User: The target is a predicted nucleic-acid-binding protein implicated in transcription termination, from Cryptobacterium curtum.

Target sequence, possibly a single domain: MMNAAATTRRSHEPPLRTRRCMTCSSKREKADLFRVVRHADGTVAFDPTGRAPGRGAYVCSPACLEEACRKGLMGRALKTRVDNRAAQQIVADMLREHERRAGID

Starting minibinder: MSLIEFLKNYKSLSEEEILEALREQVREARKSGSKRSLRRELISVMEEMVKEAENFEEFMKFAFAIYRVLEELSQ

Predicted starting complex, target first:
Amino acid sequence: MMNAAATTRRSHEPPLRTRRCMTCSSKREKADLFRVVRHADGTVAFDPTGRAPGRGAYVCSPACLEEACRKGLMGRALKTRVDNRAAQQIVADMLREHERRAGID
Amino acid sequence: MSLIEFLKNYKSLSEEEILEALREQVREARKSGSKRSLRRELISVMEEMVKEAENFEEFMKFAFAIYRVLEELSQ
Repeated sequence: MMNAAATTRRSHEPPLRTRRCMTCSSKREKADLFRVVRHADGTVAFDPTGRAPGRGAYVCSPACLEEACRKGLMGRALKTRVDNRAAQQIVADMLREHERRAGID
Repeated sequence: MSLIEFLKNYKSLSEEEILEALREQVREARKSGSKRSLRRELISVMEEMVKEAENFEEFMKFAFAIYRVLEELSQ
């Protein structure tokens, strides 16, 4: 009795590396989003590399970041209070990165 | 007066006055071909305002005006 070998291919696509914008819920590749991170010590900051350890939340654009600030969405998404000084620094850092990406294009 | 010096007086300006002033800088940058220099200056202004803004609403008044103008420069 010969078993016709069904070649079992592992059909794993890599997990999609997509996230939703915290403001508009648009789903995009992480590389096309801007990440804010809560570090283990509880601090919240912009993450320009996208690889900082900690809980992340994402926005797709400066307009979505503006709405997130007005509605307190960063604190909701990161499950922590985001004080005003941290929010101000995140806005400035994201603007720098947004312009860096636009200048490359 | 440099853009940074102008914006150090931003506490007396309305959001509309801030946008109008920034748009004048855009018009001058388009004429002189200095859009890249203006982009860099706007980022520098944002960083200075993080250090000097007294409250969140004051900072946000400028931050999102700067975002709107940078978007206009891309066009």

Advisor: All structures and binding outcomes here are computed predictions, not measurements.

User: Is predicted binding diminished in the binder's Y67L mutant?

Advisor: Yes, diminished. On helix 4, Y67 rests against target P62, V91 and L95 and hydrogen-bonds to the backbone of the latter two. Leucine loses those bonds and the V91 contact, which probably explains the decline.

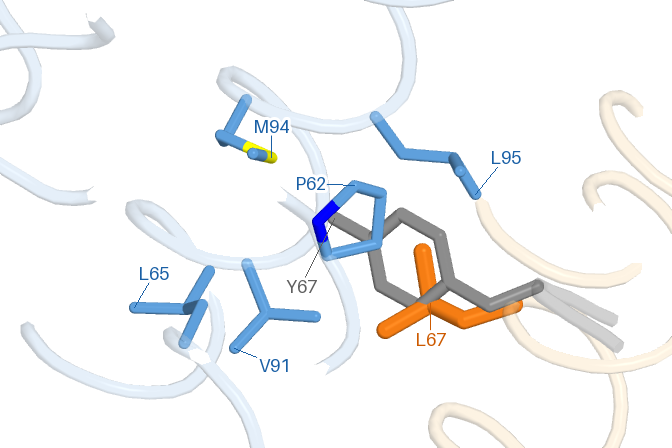
Y67L, with the old side chain gray, the new one orange, and target residues including P62, V91 and L95 blue. These views use one predicted model apiece and draw its polar contacts as dashes; the text goes by what most predictions agree on, which may be fewer bonds.

User: Is R68W predicted to bind worse than the current lead?

Advisor: Yes, worse. R68 on helix 4 has no steady target contact, and tryptophan only grazes the target's A63. Binder E71 gains a hydrogen bond to target H98 while binder L70 leaves target L95, so the cause is unclear.

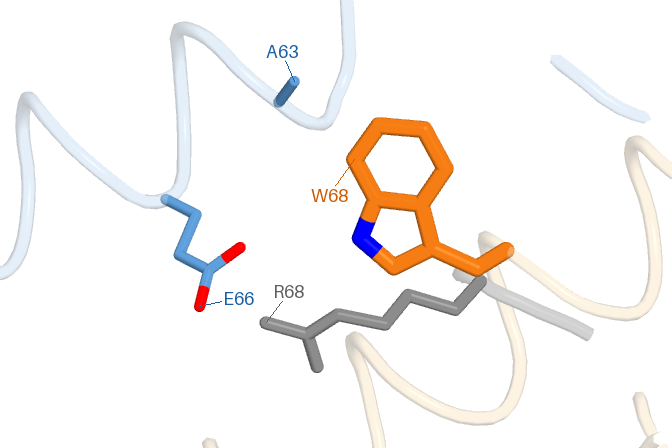
R68W beside target A63 and E66.

User: Characterise the binding outcome of F59Y.

Advisor: Predicted binding is about unchanged, so F59 stays. Either ring on helix 4 lies against target Q88 and V91, and the added hydroxyl seems tolerated despite some shifts in neighbouring contacts.

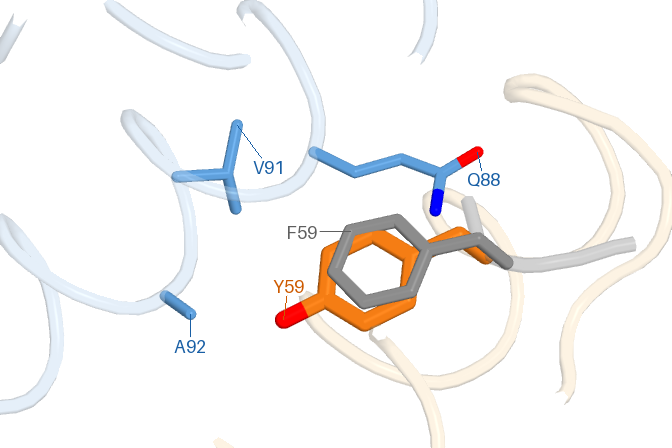
F59Y with target Q88, V91 and A92.

User: True or false: A63L strengthens binding.

Advisor: False; modelled binding gets weaker. The binder's A63, on helix 4, just brushes target V91. Leucine packs against it, but binder F59 loses its own contact there, suggesting that the larger side chain crowds its neighbour.

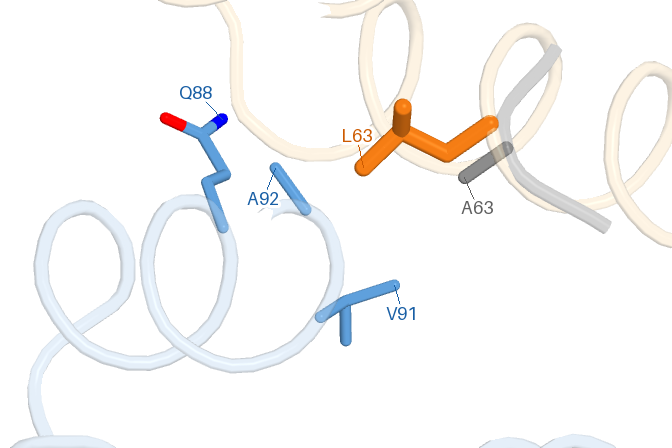
A63L with target Q88, V91 and A92.

User: Does V50I diminish predicted binding?

Advisor: Yes, it does. V50 on helix 3 makes a backbone hydrogen bond to target R85 and touches Q89. Isoleucine trades both for contact with target A92, so the extra carbon may shift how this helix sits.

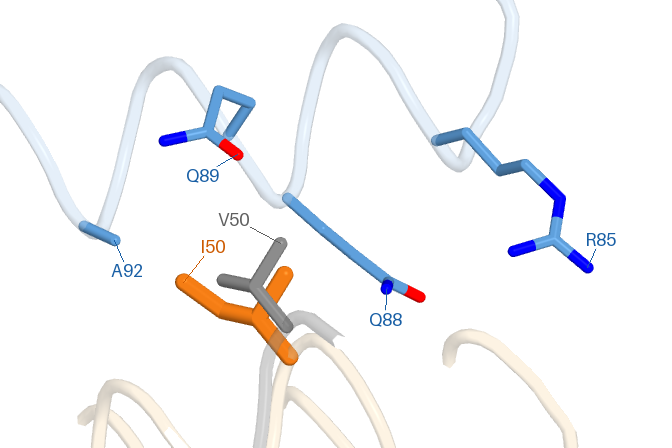
V50I among target R85, Q88, Q89 and A92.

User: Is L70V worse at binding than the current lead?

Advisor: No, the predictions are comparable, and L70 stays. This helix 4 leucine reaches target L95 and E99, whereas the shorter valine reaches only E99. That particular contact with L95 appears dispensable.

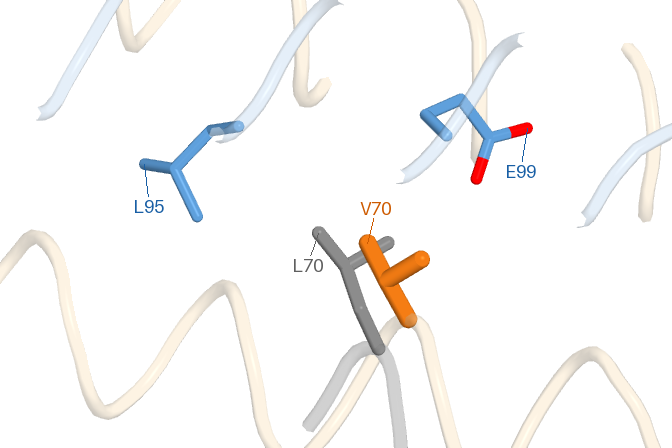
L70V beside target L95 and E99.

User: What is the binding outcome of F56Y?

Advisor: Predicted binding is greatly improved, and this mutant becomes the current lead. Both rings, on helix 4, meet target N84, A87 and Q88. Binder V50 gains contact with target Q88 and A92, while binder M60 moves from target C69 to A87. A hydroxyl may suit this partly polar patch, though no new hydrogen bond appears to explain so large a gain.

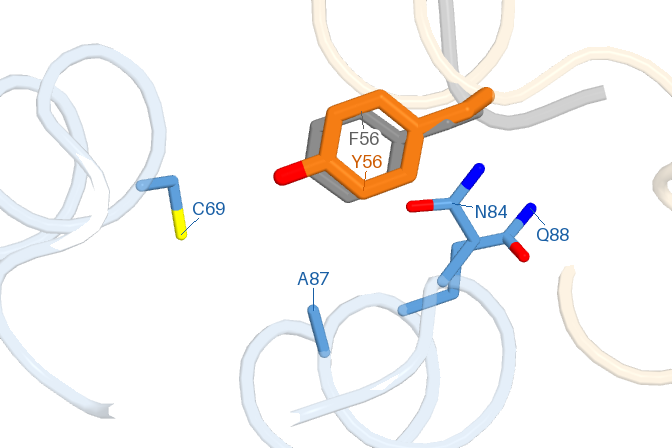
F56Y with target C69, N84, A87 and Q88.

User: True or false: adding F64H strengthens binding.

Advisor: False; computed binding gets much weaker. F64 on helix 4 covers target L65, E66 and V91, while histidine keeps only E66. The smaller, more polar ring is probably a poor partner for the two hydrophobic residues.

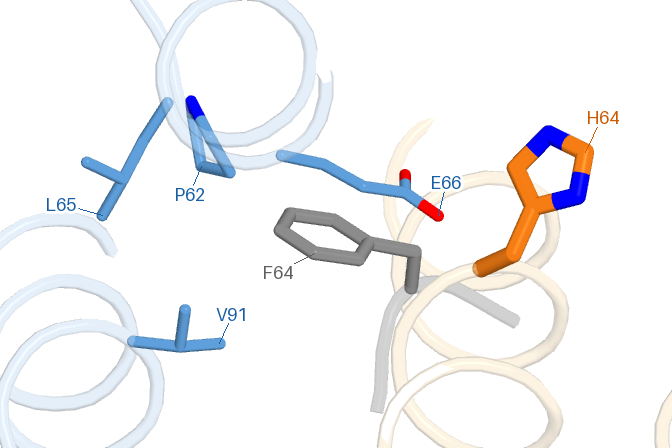
F64H among target P62, L65, E66 and V91.

User: Is predicted binding diminished by A63L now that Y56 is present?

Advisor: Yes, sharply. Leucine again turns a glancing contact with target V91 into packing, and binder M60 regains target C69. Crowding remains plausible, but no contact is lost this time, so the size of the drop is unexplained.

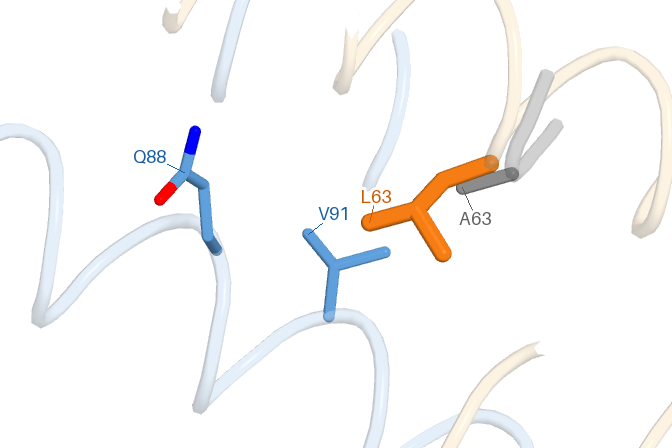
A63L beside target Q88 and V91.

User: Is E47Y expected to bind worse than the current lead?

Advisor: Yes, worse. E47 on helix 3 forms a salt bridge with target R96. Tyrosine instead lies against target A92 and R96 and hydrogen-bonds to D93 and the A92 backbone. However, binder V50 loses target Q88 and A92, and binder F64 loses target L65. Accommodating the ring may cost more than its contacts return.

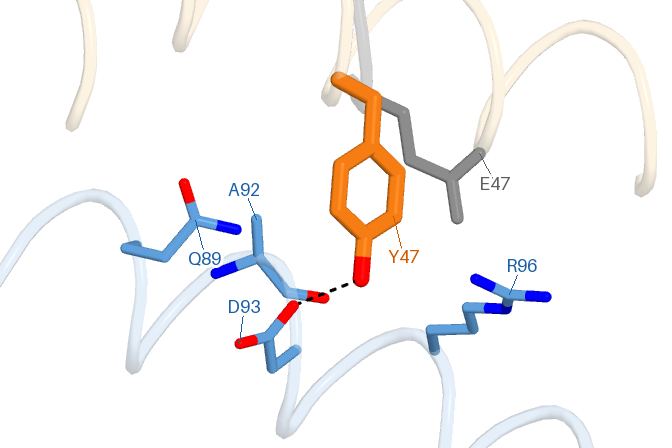
E47Y with target Q89, A92, D93 and R96.

User: Characterise the outcome of M60D.

Advisor: Predicted binding is severely impaired. M60 on helix 4 sits against target A87, Q88 and V91. The aspartate mutant cannot be placed reliably on the target, so its contacts are unknown, but burying a charge on this largely nonpolar patch is likely costly.

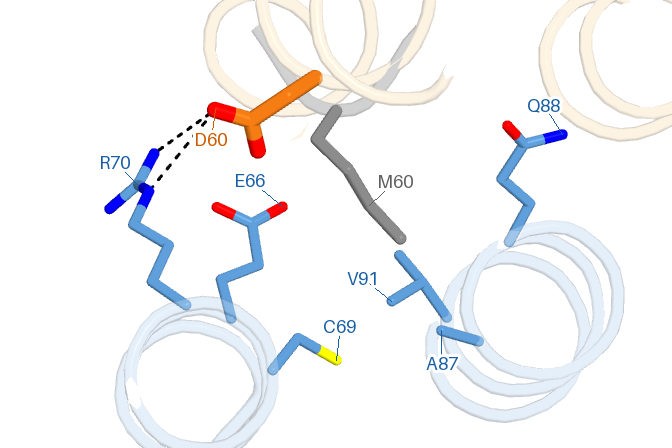
M60D with target residues including A87, Q88 and V91.

User: True or false: A53V strengthens binding.

Advisor: True, predicted binding improves, and V53 joins Y56 in the current lead. In a binder loop, A53 only skims target R85 and Q88, whereas V53 makes a backbone hydrogen bond to Q88. Valine's side chain cannot form that bond, so it may help by positioning the loop. Binder Y67 also gains target M94, although binder V50 loses target Q88 and A92.

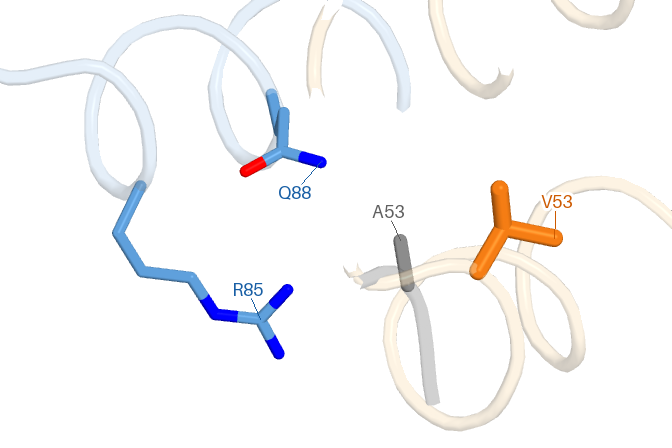
A53V beside target R85 and Q88.

User: Is modelled binding diminished in the I43L mutant?

Advisor: Yes, diminished. I43 on helix 3 contacts target L95 and E99, but leucine keeps only E99. Binder Y67 also loses its hydrogen bond to target V91 and its contact with M94. The two side chains are the same size, so branching seems to matter.

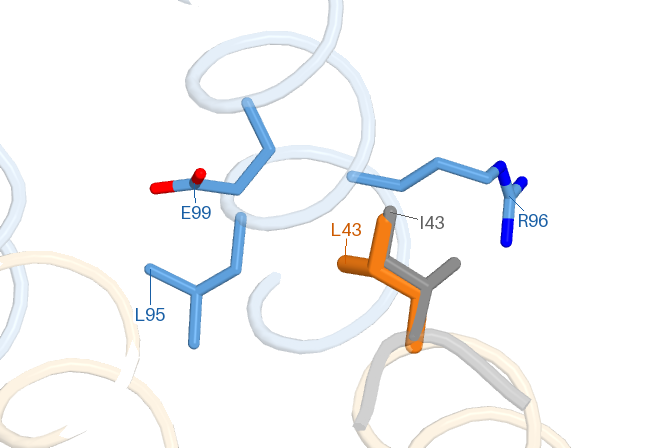
I43L with target L95, R96 and E99.

User: Is E47N worse at binding than the current lead?

Advisor: Yes, it is predicted to be worse. The salt bridge to target R96 becomes a hydrogen bond, and binder Y56 and Y67 lose target A87 and M94, respectively. A short, neutral amide probably offers arginine less than glutamate does.

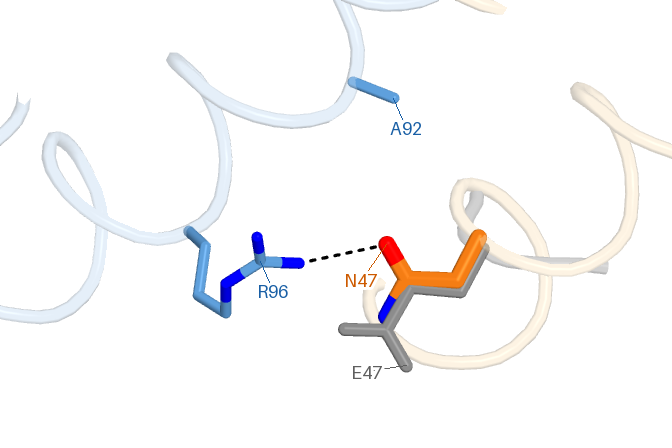
E47N beside target A92 and R96.

User: How would you characterise binding with E47L?

Advisor: It is essentially unchanged in the prediction, and E47 stays. Leucine gives up the salt bridge but packs against target R96, while binder V50 regains target Q88 and A92. Although a few other contacts go, nonpolar packing can apparently stand in for the charge pair.

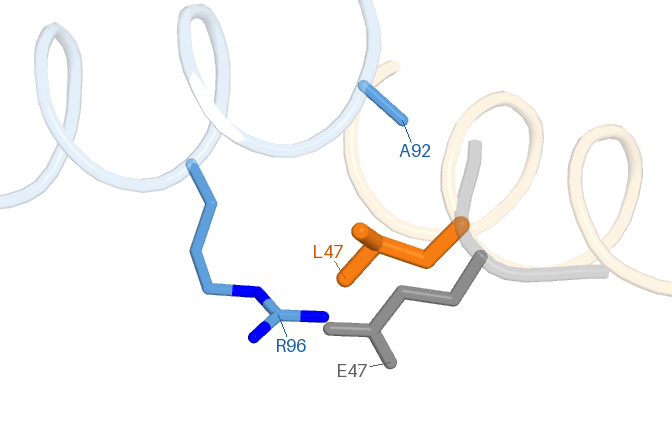
E47L beside target A92 and R96.

User: True or false: V50A strengthens binding.

Advisor: False; predicted binding gets far weaker. Alanine keeps the backbone hydrogen bond to target R85 and adds one to Q88, yet binder Y56, F64 and Y67 lose target Q88, L65 and M94, respectively. Since isoleucine also fares poorly, valine's size may be what seats the wider interface.

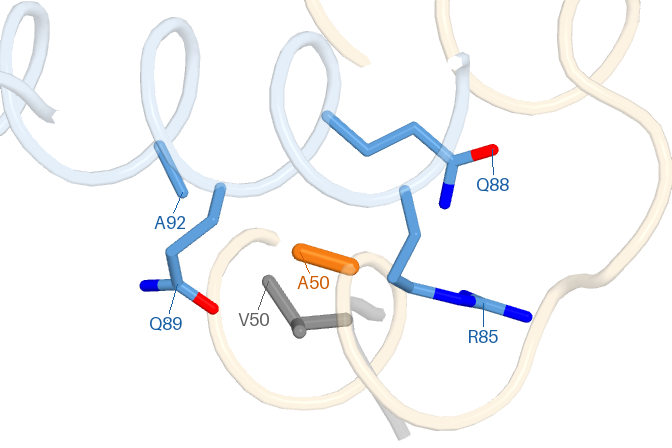
V50A among target R85, Q88, Q89 and A92.

User: Does R40M diminish binding?

Advisor: No, computed binding is about the same, and R40 stays. Neither side chain at this helix 3 position makes steady contact with the target, which probably explains the tolerance.

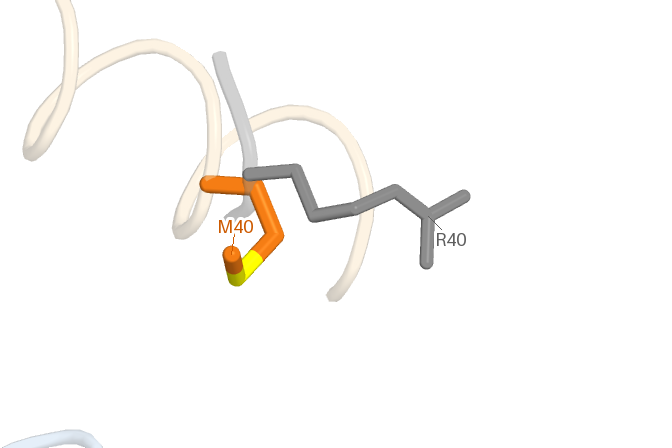
R40M, with no target residue near enough to draw.

User: Is Y56L predicted to bind worse than the current lead?

Advisor: Yes, far worse. Leucine still meets target N84, A87 and Q88, but binder M60 loses target A87 and Q88, and binder Y67 loses its hydrogen bond to target V91. Tyrosine may support the surrounding contacts in a way leucine cannot.

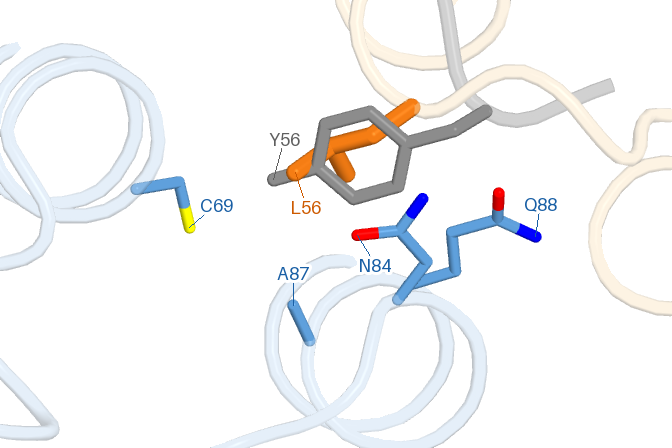
Y56L with target C69, N84, A87 and Q88.

User: Characterise the binding outcome of E71K.

Advisor: Modelled binding is impaired. E71 on helix 4 lightly touches target P62 and H98, while lysine has no steady partner. Binder Y56 loses target A87, and binder Y67 its hydrogen bond to target V91, so the charge reversal may act indirectly.

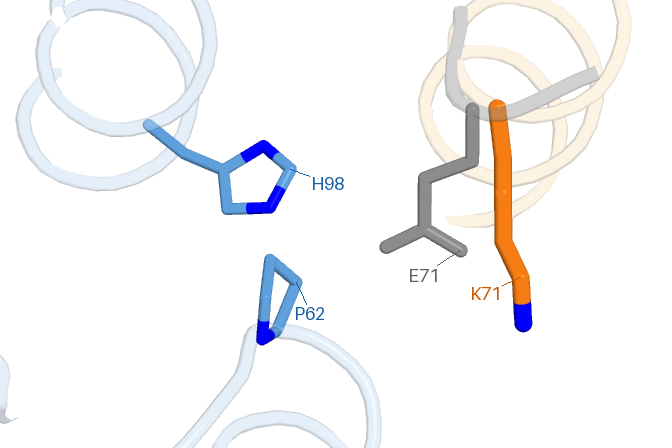
E71K beside target P62 and H98.

User: Which design is best overall?

Advisor: The one carrying F56Y and A53V, which has a confidently modelled interface and is predicted to bind far better than the start.

Its sequence: MSLIEFLKNYKSLSEEEILEALREQVREARKSGSKRSLRRELISVMEEMVKEVENYEEFMKFAFAIYRVLEELSQ

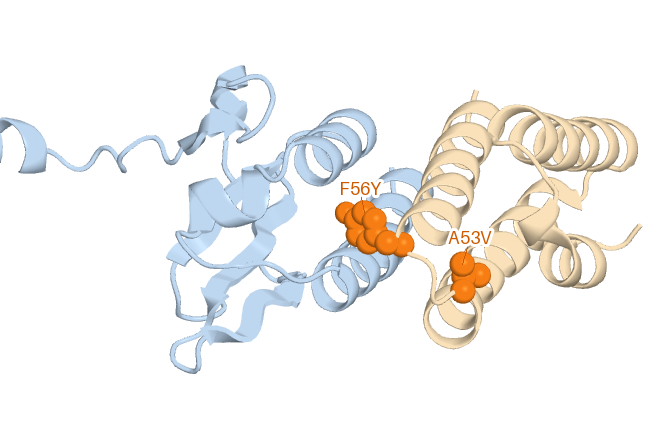
The whole final complex, with the target pale blue, the binder pale orange, and the F56Y and A53V side chains as orange spheres.

User: What does this target want from a binder?

Advisor: The predictions favor hydrophobic and aromatic side chains over the target's helical surface around L65, A87, V91 and L95, with polar contacts alongside. On binder helix 4, that means tyrosine at 56, methionine at 60, phenylalanine at 64, and tyrosine at 67 for both packing and hydrogen bonds. Position 59 accepts phenylalanine or tyrosine, and 70 leucine or valine.

On helix 3 and the following loop, they favor the beta-branched I43, V50 and V53. Binder R39 and E47 form salt bridges with target E99 and R96, though R39 is untested and leucine does about as well at 47.

The predictions weigh most heavily against aspartate at binder position 60, histidine at 64, leucine at 56 or 63, and alanine at 50. They also disfavor leucine at 43 or 67, isoleucine at 50, tyrosine or asparagine at 47, tryptophan at 68 and lysine at 71. Several of these substitutions add a local contact while others disappear elsewhere, so judge each by the whole interface.